User: The target is a putative death on curing protein from bacteria, possibly a single domain of it.

Target sequence: MTTPVWINEQDVLAIHERLIFLHGGASGIRDRNLLKSALARPLNFSVYDQQSDIFLLAATYTSGILQNHPFVDGNKRTGFVIGVLFLELNGYKFIANEEDSAQAIISLAEGSLDELGFRLFIEHNSIAT

Starting minibinder, 63 residues: MSKRNYNPDSDEDLIDLQKDLIEAGANPDIVIARVILAQNRPPKIRRKIVKVLKKLLEELEAR

Computed backbone of the complex, before any changes:
């Protein structure tokens, strides 16, 4: 795996603010440390787990934001957008339709789909570019 | 109709590219996120992001 293009805290804050503006909801972050922790996880996997791949790293961005719930609103949308953004910055195109994506995100948030299952969903719906 | 040459160092050109991608049918959430990312990166990475966005625009307009 070549060195990934990483997404940092400032990126996520700016993207979340714009997504709230576009779609509505209460702005703001509940706990900035929860965001920092969520964003540290894919970096840690890349350093300590040589079997990590772009699909797992994308999945951990999404699941970390959903699980840590750092924002007042927009955690599902922000988590999804950040995961897809990471994937597409790093050599893949995400091709799932909106309905399948929404169901996967809802299932991940509810716990009926785990992170590895979400990784498989991403892999099955990605094509190399 | 889209412009042919978007300067990655111009915020106005990045916003034009964003607008053109959305008009061509790209997902607004993803395009907006990509432009924000590009704006937050040093020139080498920014050019790489913009190159991908321009290729996407060409593919969408070819449909």
């Amino acid at each position: 795996m070549t060195t990934p293009v990483w997404i940092n805290e400032q990126d996520v804050l700016a993207i979340h603010e714009r997504l709230i503006f576009l779609h509505g909801g209460a702005s703001g972050i509940r706990d900035r440390n929860l965001l920092k922790s969520a964003l540290a996880r894919p970096l840690n996997f890349s350093v300590y787990d040589q079997q990590s791949d772009i699909f797992l790293l994308a999945a951990t961005y999404t699941s970390g934001i959903l699980q840590n719930h750092p924002f007042v609103d927009g955690n599902k949308r922000t988590g999804f957008v950040i995961g897809v953004l990471f994937l597409e910055l790093n050599g893949y195109k995400f091709i799932a339709n909106e309905e399948d994506s929404a169901q996967a995100i809802i299932s991940l948030a509810e716990g009926s789909l785990d992170e590895l299952g979400f990784r498989l969903f991403i892999e099955h719906n990605s094509i190399a570019t | 109709m889209s412009k042919r040459n978007y300067n990655p160092d111009s915020d106005e050109d990045l916003i034009d590219l964003q607008k053109d991608l959305i008009e061509a049918g790209a997902n607004p959430d993803i395009v907006i996120a990509r432009v924000i990312l590009a704006q937050n990166r040093p020139p080498k990475i920014r050019r790489k992001i913009v190159k991908v966005l321009k290729k996407l625009l060409e593919e969408l307009e070819a449909r």

Where does the binder sit?

Expert: Its second helix lies on a mostly helical site, where the target's nonpolar Ile15, Leu19, Val81, Val84, Leu85 and Leu89 are accompanied by polar Asp11, Arg18, His23, Arg77 and Glu88. Every structure and binding effect here is computed, not measured. Each trial edits the best binder so far, called the parent sequence, and is compared with it.

User: The first trial combines Asp29 to Met and Arg41 to Trp. Asp29 touches target Leu19, hydrogen-bonds to His23 and forms a salt bridge with Arg77. Arg41 bonds to the target's Trp6 backbone and pairs with its Asp11. Do these edits leave binding intact?

Expert: No, they severely impair predicted binding. The binder cannot be placed reliably, so its new contacts are unknown. Losing the polar links at either position could be responsible.

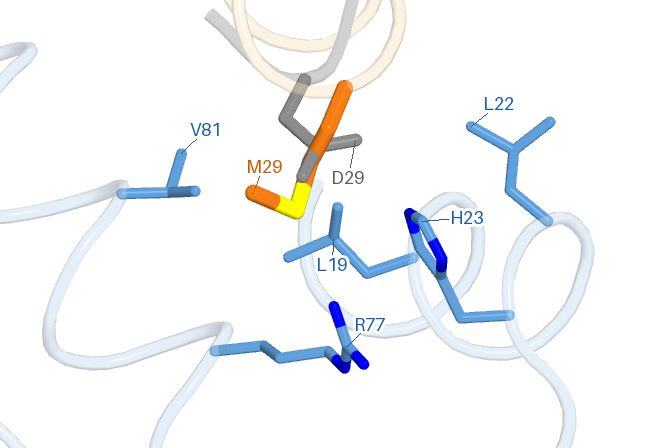
Asp29 to Met, with the old side chain gray, the new one orange, and target Leu19, His23 and Arg77 blue. Here and below, any dashes link polar atoms that lie close in one sampled model; the discussion ignores those that don't recur across predictions.

User: Next come Asp29 to Val and Leu37 to Asn. Leu37 rests against target Asp11, Leu85 and Leu89. Is this pair deleterious to binding?

Expert: Yes, it is predicted to be highly deleterious, with no dependable binding geometry. Valine cannot reproduce aspartate's polar bonds, and asparagine is a poor match for leucines, so either edit may contribute.

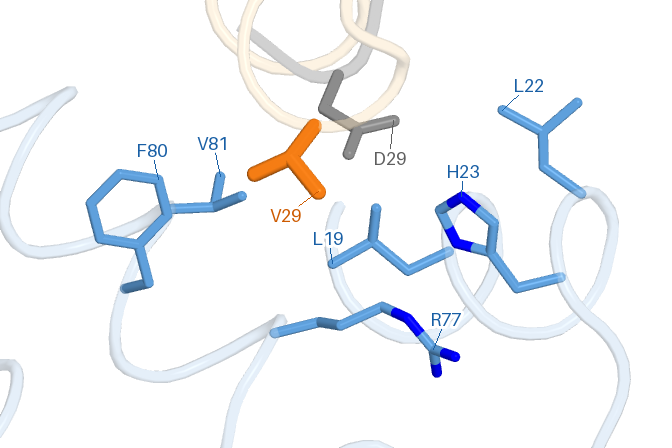
Asp29 to Val, shown with target Leu19, His23, Arg77 and Val81.

User: Pick the right word for binding with Asp29 to Trp alone: stronger or weaker?

Expert: Much weaker, by prediction. The complex is again uncertain, but this edit suffices for the loss. Tryptophan's large, rigid rings may be unable to settle beside target His23 and Arg77 in a way that replaces aspartate's bonds.

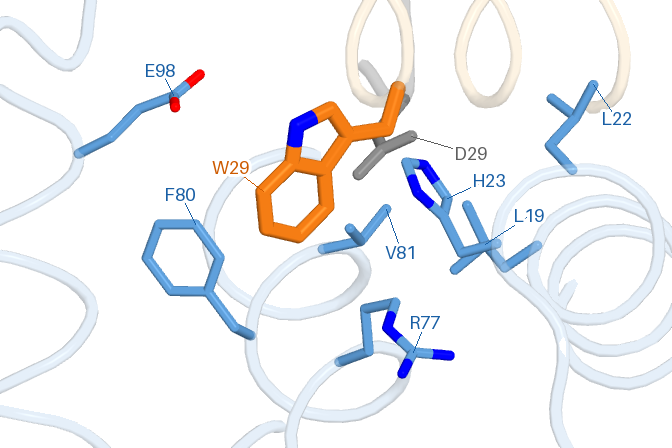
Asp29 to Trp, shown with target Leu19, His23, Arg77 and Phe80.

User: Binder Lys3 lies in a loop with no lasting target contact. Say what Lys3 to Arg does to the interaction.

Expert: Nothing notable; the modelled interaction holds. Arginine finds no steady partner either, although binder Ala33 loses contact with target Leu85. The starting design remains the parent sequence.

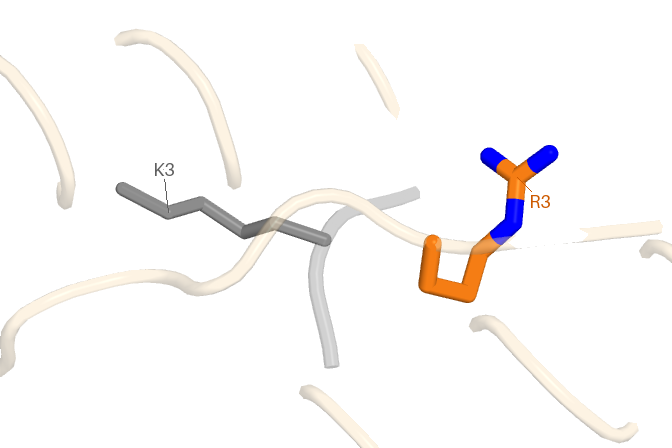
Lys3 to Arg, with no target residue near enough to draw.

User: Ile36, in the binder's second helix, touches target Ala14, Ile15 and Arg18. Tell me whether Ile36 to Tyr gains or loses affinity.

Expert: It gains predicted affinity. Tyrosine keeps those contacts and also reaches target Asp11. Binder Arg34 now lies against target Glu88, while binder Asn40 loses its hydrogen bond to Asp11. The ring probably helps by covering more of the target helix. Tyr36 joins the parent sequence.

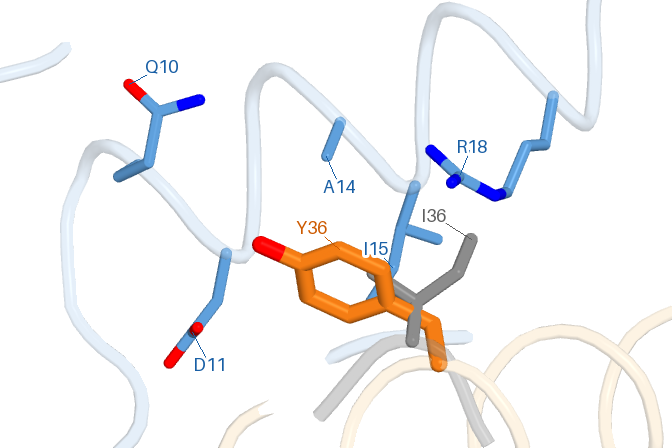
Ile36 to Tyr, beside target Asp11, Ala14, Ile15 and Arg18.

User: Could you check whether Asp29 to Leu with Tyr36 to Thr gives the target a stronger partner than the parent sequence?

Expert: No, a far weaker one is predicted. Leu29 touches target His23 and Val81 but makes neither of aspartate's polar bonds. Thr36 keeps target Ala14 and Ile15 but misses Asp11 and Arg18. Both positions give up contacts, and their effects cannot be separated.

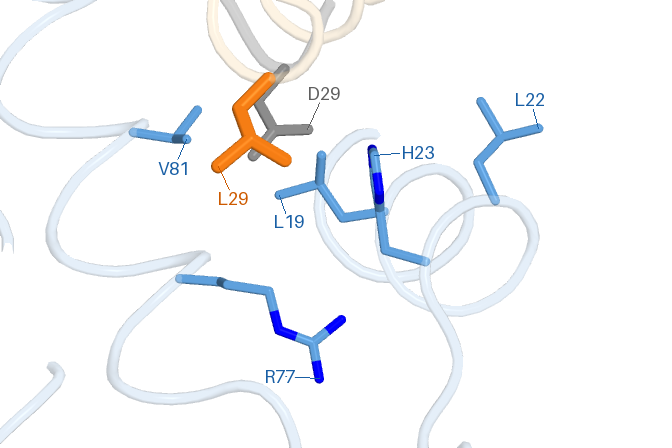
Asp29 to Leu, beside target Leu19, His23, Arg77 and Val81.

User: Binder Ala33 sits against target Ile15 and Leu85, while Val52, in the binder's third helix, has no stable contact. Do Ala33 to Gly and Val52 to Lys together leave binding intact?

Expert: Yes, and they improve predicted binding. Gly33 only grazes Ile15 and Leu85, Lys52 just reaches target Glu88 and Thr129, and binder Gln39 gains a hydrogen bond to target Arg18. Removing a methyl group may let the helix settle differently, or lysine may benefit from the nearby acid. Neither edit is tested alone, and both are carried forward.

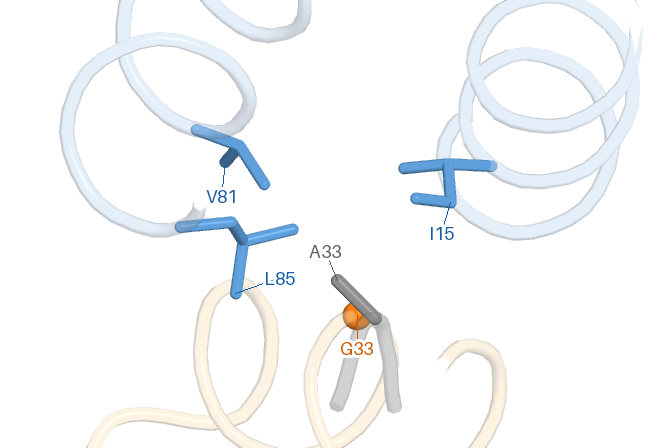
Ala33 to Gly, facing target Ile15, Val81 and Leu85.

User: Is Leu37 to Tyr, at the position touching target Asp11, Leu85 and Leu89, deleterious to binding?

Expert: Yes, strongly deleterious in the prediction. Tyrosine touches the same residues, but binder Tyr36 loses target Asp11, binder Arg41 loses its bond to target Trp6, and binder Ile30 shifts from target Val81 to Phe80. The larger ring seems to displace its neighbours.

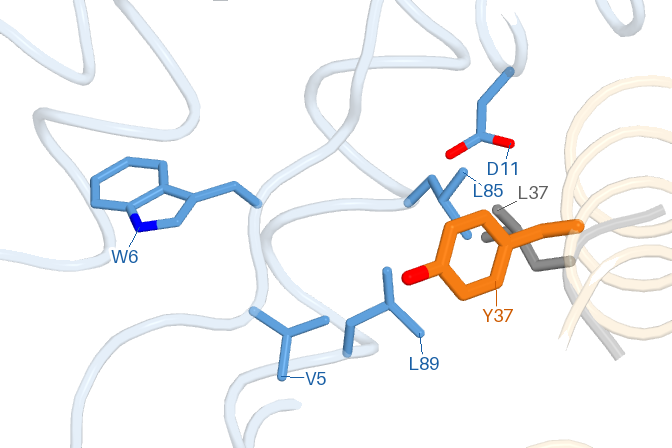
Leu37 to Tyr, among target Trp6, Asp11, Leu85 and Leu89.

User: Now Pro28 to Asp with Arg41 to Asn. Pro28, in the second helix, brushes target Leu22, and Arg41 reaches from a loop to target Trp6 and Asp11. Is binding stronger or weaker?

Expert: Weaker, as modelled. Asp28 makes fuller contact with Leu22, but Asn41 only skims target Val5. Losing arginine's salt bridge and backbone bond plausibly outweighs the contacts gained elsewhere, though Asp28 may share the blame.

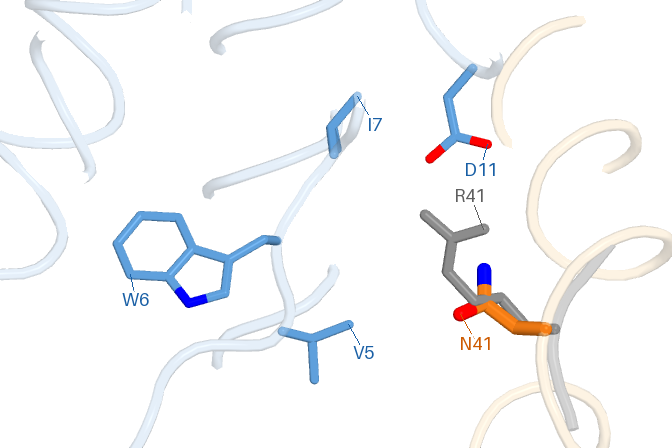
Arg41 to Asn, near target Val5, Trp6, Ile7 and Asp11.

User: Binder Gly33 lightly touches target Ile15 and Leu85, and Ile45, in the binder's third helix, rests on target Val5. Say what Gly33 to Glu plus Ile45 to Phe does to the interaction.

Expert: It greatly loosens the predicted interaction, leaving no trustworthy placement. Glutamate would push bulk and charge toward a nonpolar patch, a likely cause, but phenylalanine could also interfere.

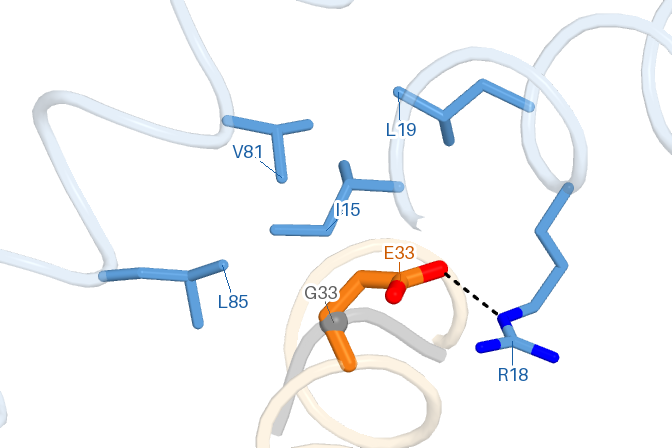
Gly33 to Glu, shown with target Ile15, Leu19, Val81 and Leu85.

User: Binder Asp29 still engages target Leu19, His23 and Arg77, and binder Arg34 pairs with target Glu88. Does Asp29 to Tyr with Arg34 to Tyr gain or lose affinity?

Expert: Neither; computed affinity is about unchanged. Tyr29 lies against target Leu19, Leu22, His23 and Arg77 and keeps the His23 hydrogen bond. Tyr34 touches target Leu85 and hydrogen-bonds to Glu88. Added packing may replace the salt bridges, or one edit may offset the other. Neither is kept.

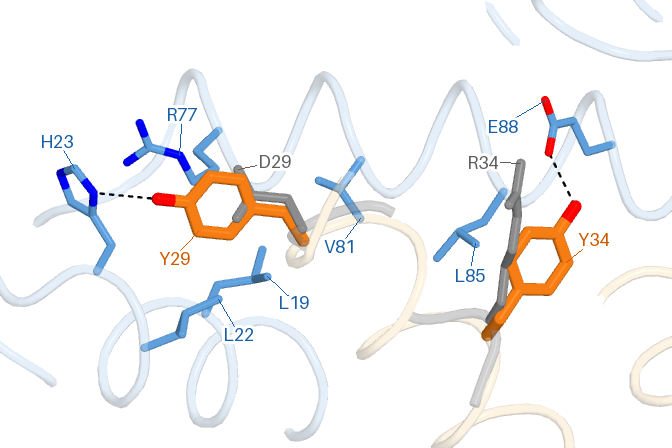
Asp29 to Tyr and Arg34 to Tyr, with target Leu22, His23, Arg77, Leu85 and Glu88.

User: The binder's Lys19, in its first helix, and Arg63, at its end, lack steady target contacts. Could you check whether Lys19 to Asp with Arg63 to Gln makes a stronger partner?

Expert: No, an equivalent one is predicted, probably because neither new residue engages the target. Binder Gln39 loses its bond to target Arg18 at no evident cost. The parent sequence stays.

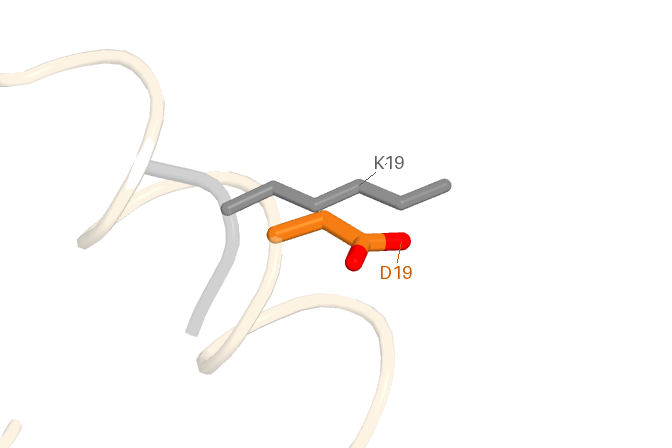
Lys19 to Asp, with no target residue within drawing range.

User: Does Leu37 to Ser, replacing the side chain that meets target Asp11, Leu85 and Leu89, leave binding intact?

Expert: No, it impairs predicted binding. Serine hardly reaches the leucines, and binder Arg41 loses its links to target Trp6 and Asp11. Together with the tyrosine result, this suggests that a medium-sized nonpolar side chain both fills this spot and keeps its neighbours aligned.

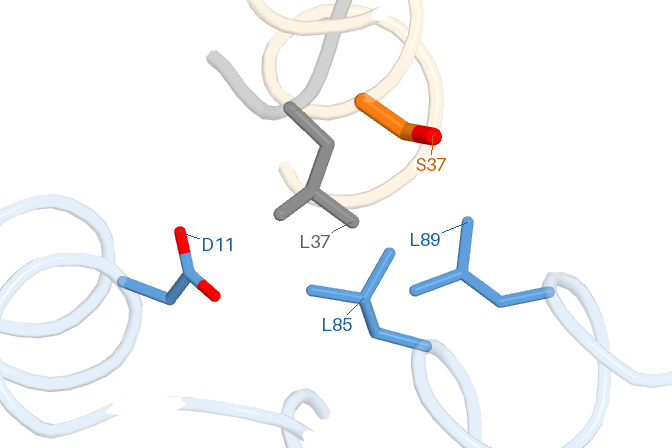
Leu37 to Ser, facing target Asp11, Leu85 and Leu89.

User: Binder Asn7 is a loop residue without a regular target contact. Is Asn7 to Asp deleterious?

Expert: No, it is neutral in the prediction. Aspartate also makes no lasting contact, so its charge presumably has little to act on. The edit is not retained.

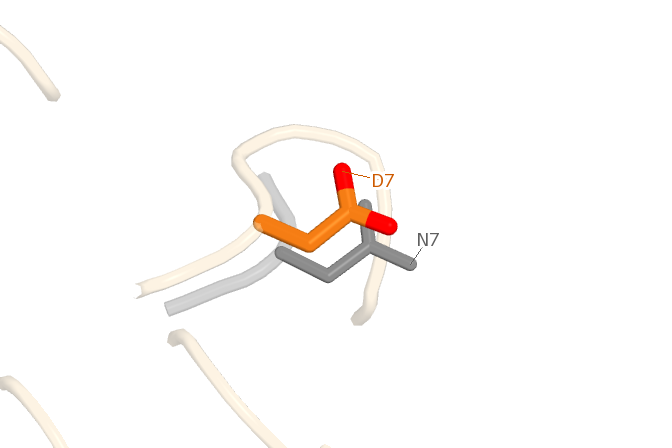
Asn7 to Asp, with no target residue close enough to show.

User: In the parent sequence, Tyr36 covers target Asp11, Ala14, Ile15 and Arg18 and can hydrogen-bond to Asp11. Pick the word for binding after Tyr36 to Arg: stronger or weaker?

Expert: Far weaker, as computed. Arginine keeps the other contacts but loses Asp11 and places a positive charge beside target Arg18, so repulsion is a likely contributor. Binder Ile45 also loses target Val5.

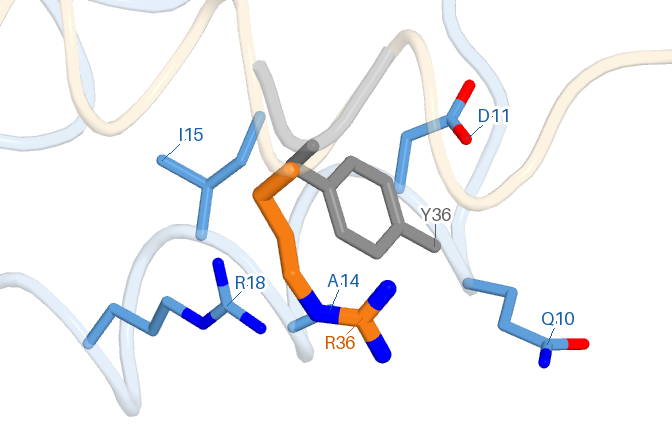
Tyr36 to Arg, beside target Asp11, Ala14, Ile15 and Arg18.

User: Asn27, in a binder loop, hydrogen-bonds to target Glu98. What does Asn27 to Arg do to the interaction?

Expert: Nothing notable; the predicted interaction holds. Arginine lies against Glu98 and bonds to the target backbone at Ala96 and Asn97, while binder Gln39 releases target Arg18. The exchanges appear to balance, and the parent sequence is unchanged.

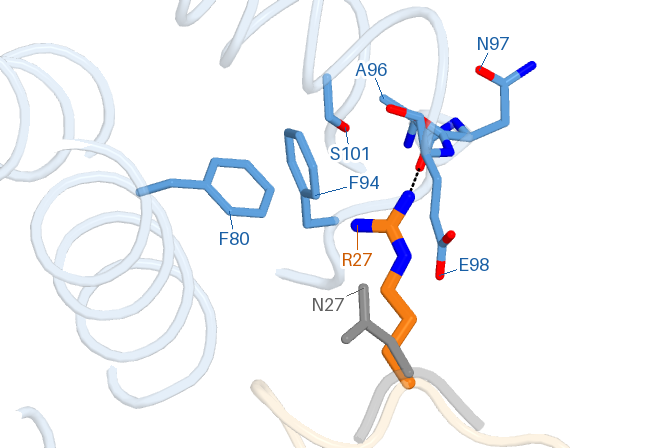
Asn27 to Arg, near target Ala96, Asn97 and Glu98.

User: Arg34, in the binder's second helix, has a salt bridge with target Glu88. Tell me whether Arg34 to Leu gains or loses affinity.

Expert: It gains predicted affinity. Leu34 settles against target Leu85, and binder Lys52 now lies against Glu88. Binder Asp29 and Leu37 add contacts with target Val81 and Ile15, respectively. Nonpolar packing is probably worth more here than arginine's salt bridge, especially with Lys52 available to partner the acid. Leu34 is carried forward.

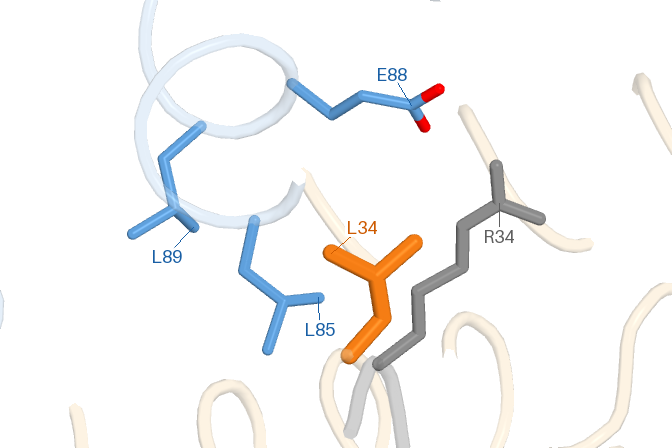
Arg34 to Leu, beside target Leu85, Glu88 and Leu89.

User: Ile49, in the binder's third helix, touches target Leu89. Could you check whether Ile49 to Tyr gives the target a stronger partner?

Expert: No, a weaker one is expected. Tyrosine keeps that contact and adds a hydrogen bond to the Leu89 backbone, but binder Lys52 loses its packing and salt bridge with target Glu88, and binder Pro28 loses target Leu22. Accommodating the ring may cost more than the new bond returns.

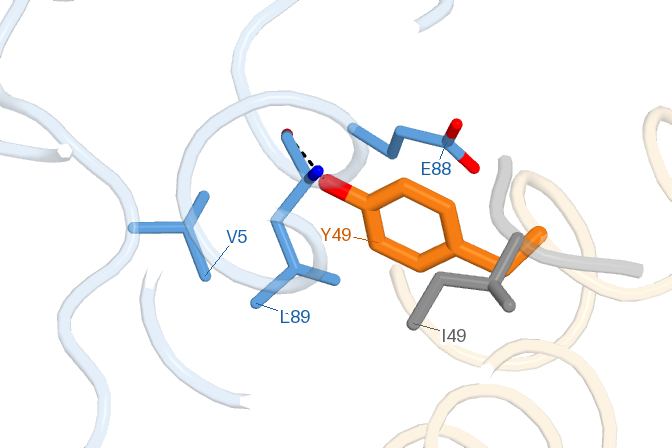
Ile49 to Tyr, near target Val5, Glu88 and Leu89.

User: Which design ranks highest overall?

Expert: The one carrying Ala33 to Gly, Arg34 to Leu, Ile36 to Tyr and Val52 to Lys. Its predicted binding is far better than the starting design's, and its interface is modelled with confidence.

Final sequence: MSKRNYNPDSDEDLIDLQKDLIEAGANPDIVIGLVYLAQNRPPKIRRKIVKKLKKLLEELEAR

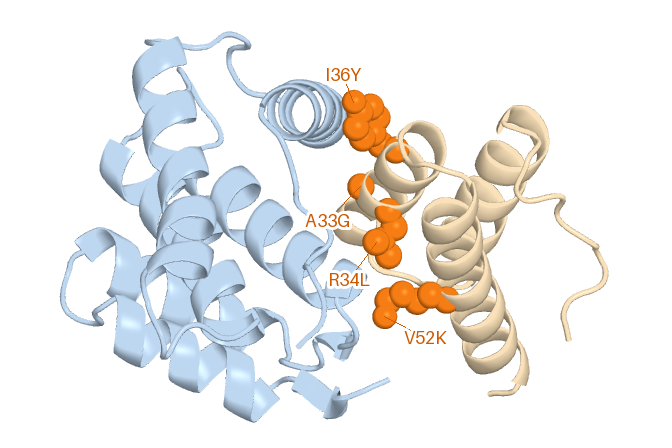
The whole final complex, with the target pale blue, the binder pale orange, and side chains that differ from the start as orange spheres.

User: What does this target want from a binder?

Expert: The predictions favor a second helix that fits closely over the target's nonpolar patch: Leu34 against target Leu85, Leu37 against target Ile15, Leu85 and Leu89, and aromatic Tyr36 spanning target Asp11 to Arg18. A small residue seems suitable at binder position 33, although glycine's benefit cannot be separated from that of Lys52.

Around this core, they favor matched polar groups: Asp29 for target His23 and Arg77, Arg41 for target Asp11 and the Trp6 backbone, and Lys52 for target Glu88. At binder position 29, the only replacement tolerated is tyrosine, which keeps the His23 hydrogen bond and is tested only alongside Tyr34. The third helix adds nonpolar support, with Ile45 on target Val5 and Ile49 on target Leu89.

On the binder, the predictions argue against tryptophan at 29, arginine at 36, either a bulky ring or a small polar residue at 37, and tyrosine at 49. Paired edits also caution, less conclusively, against putting glutamate at 33 or giving up Arg41.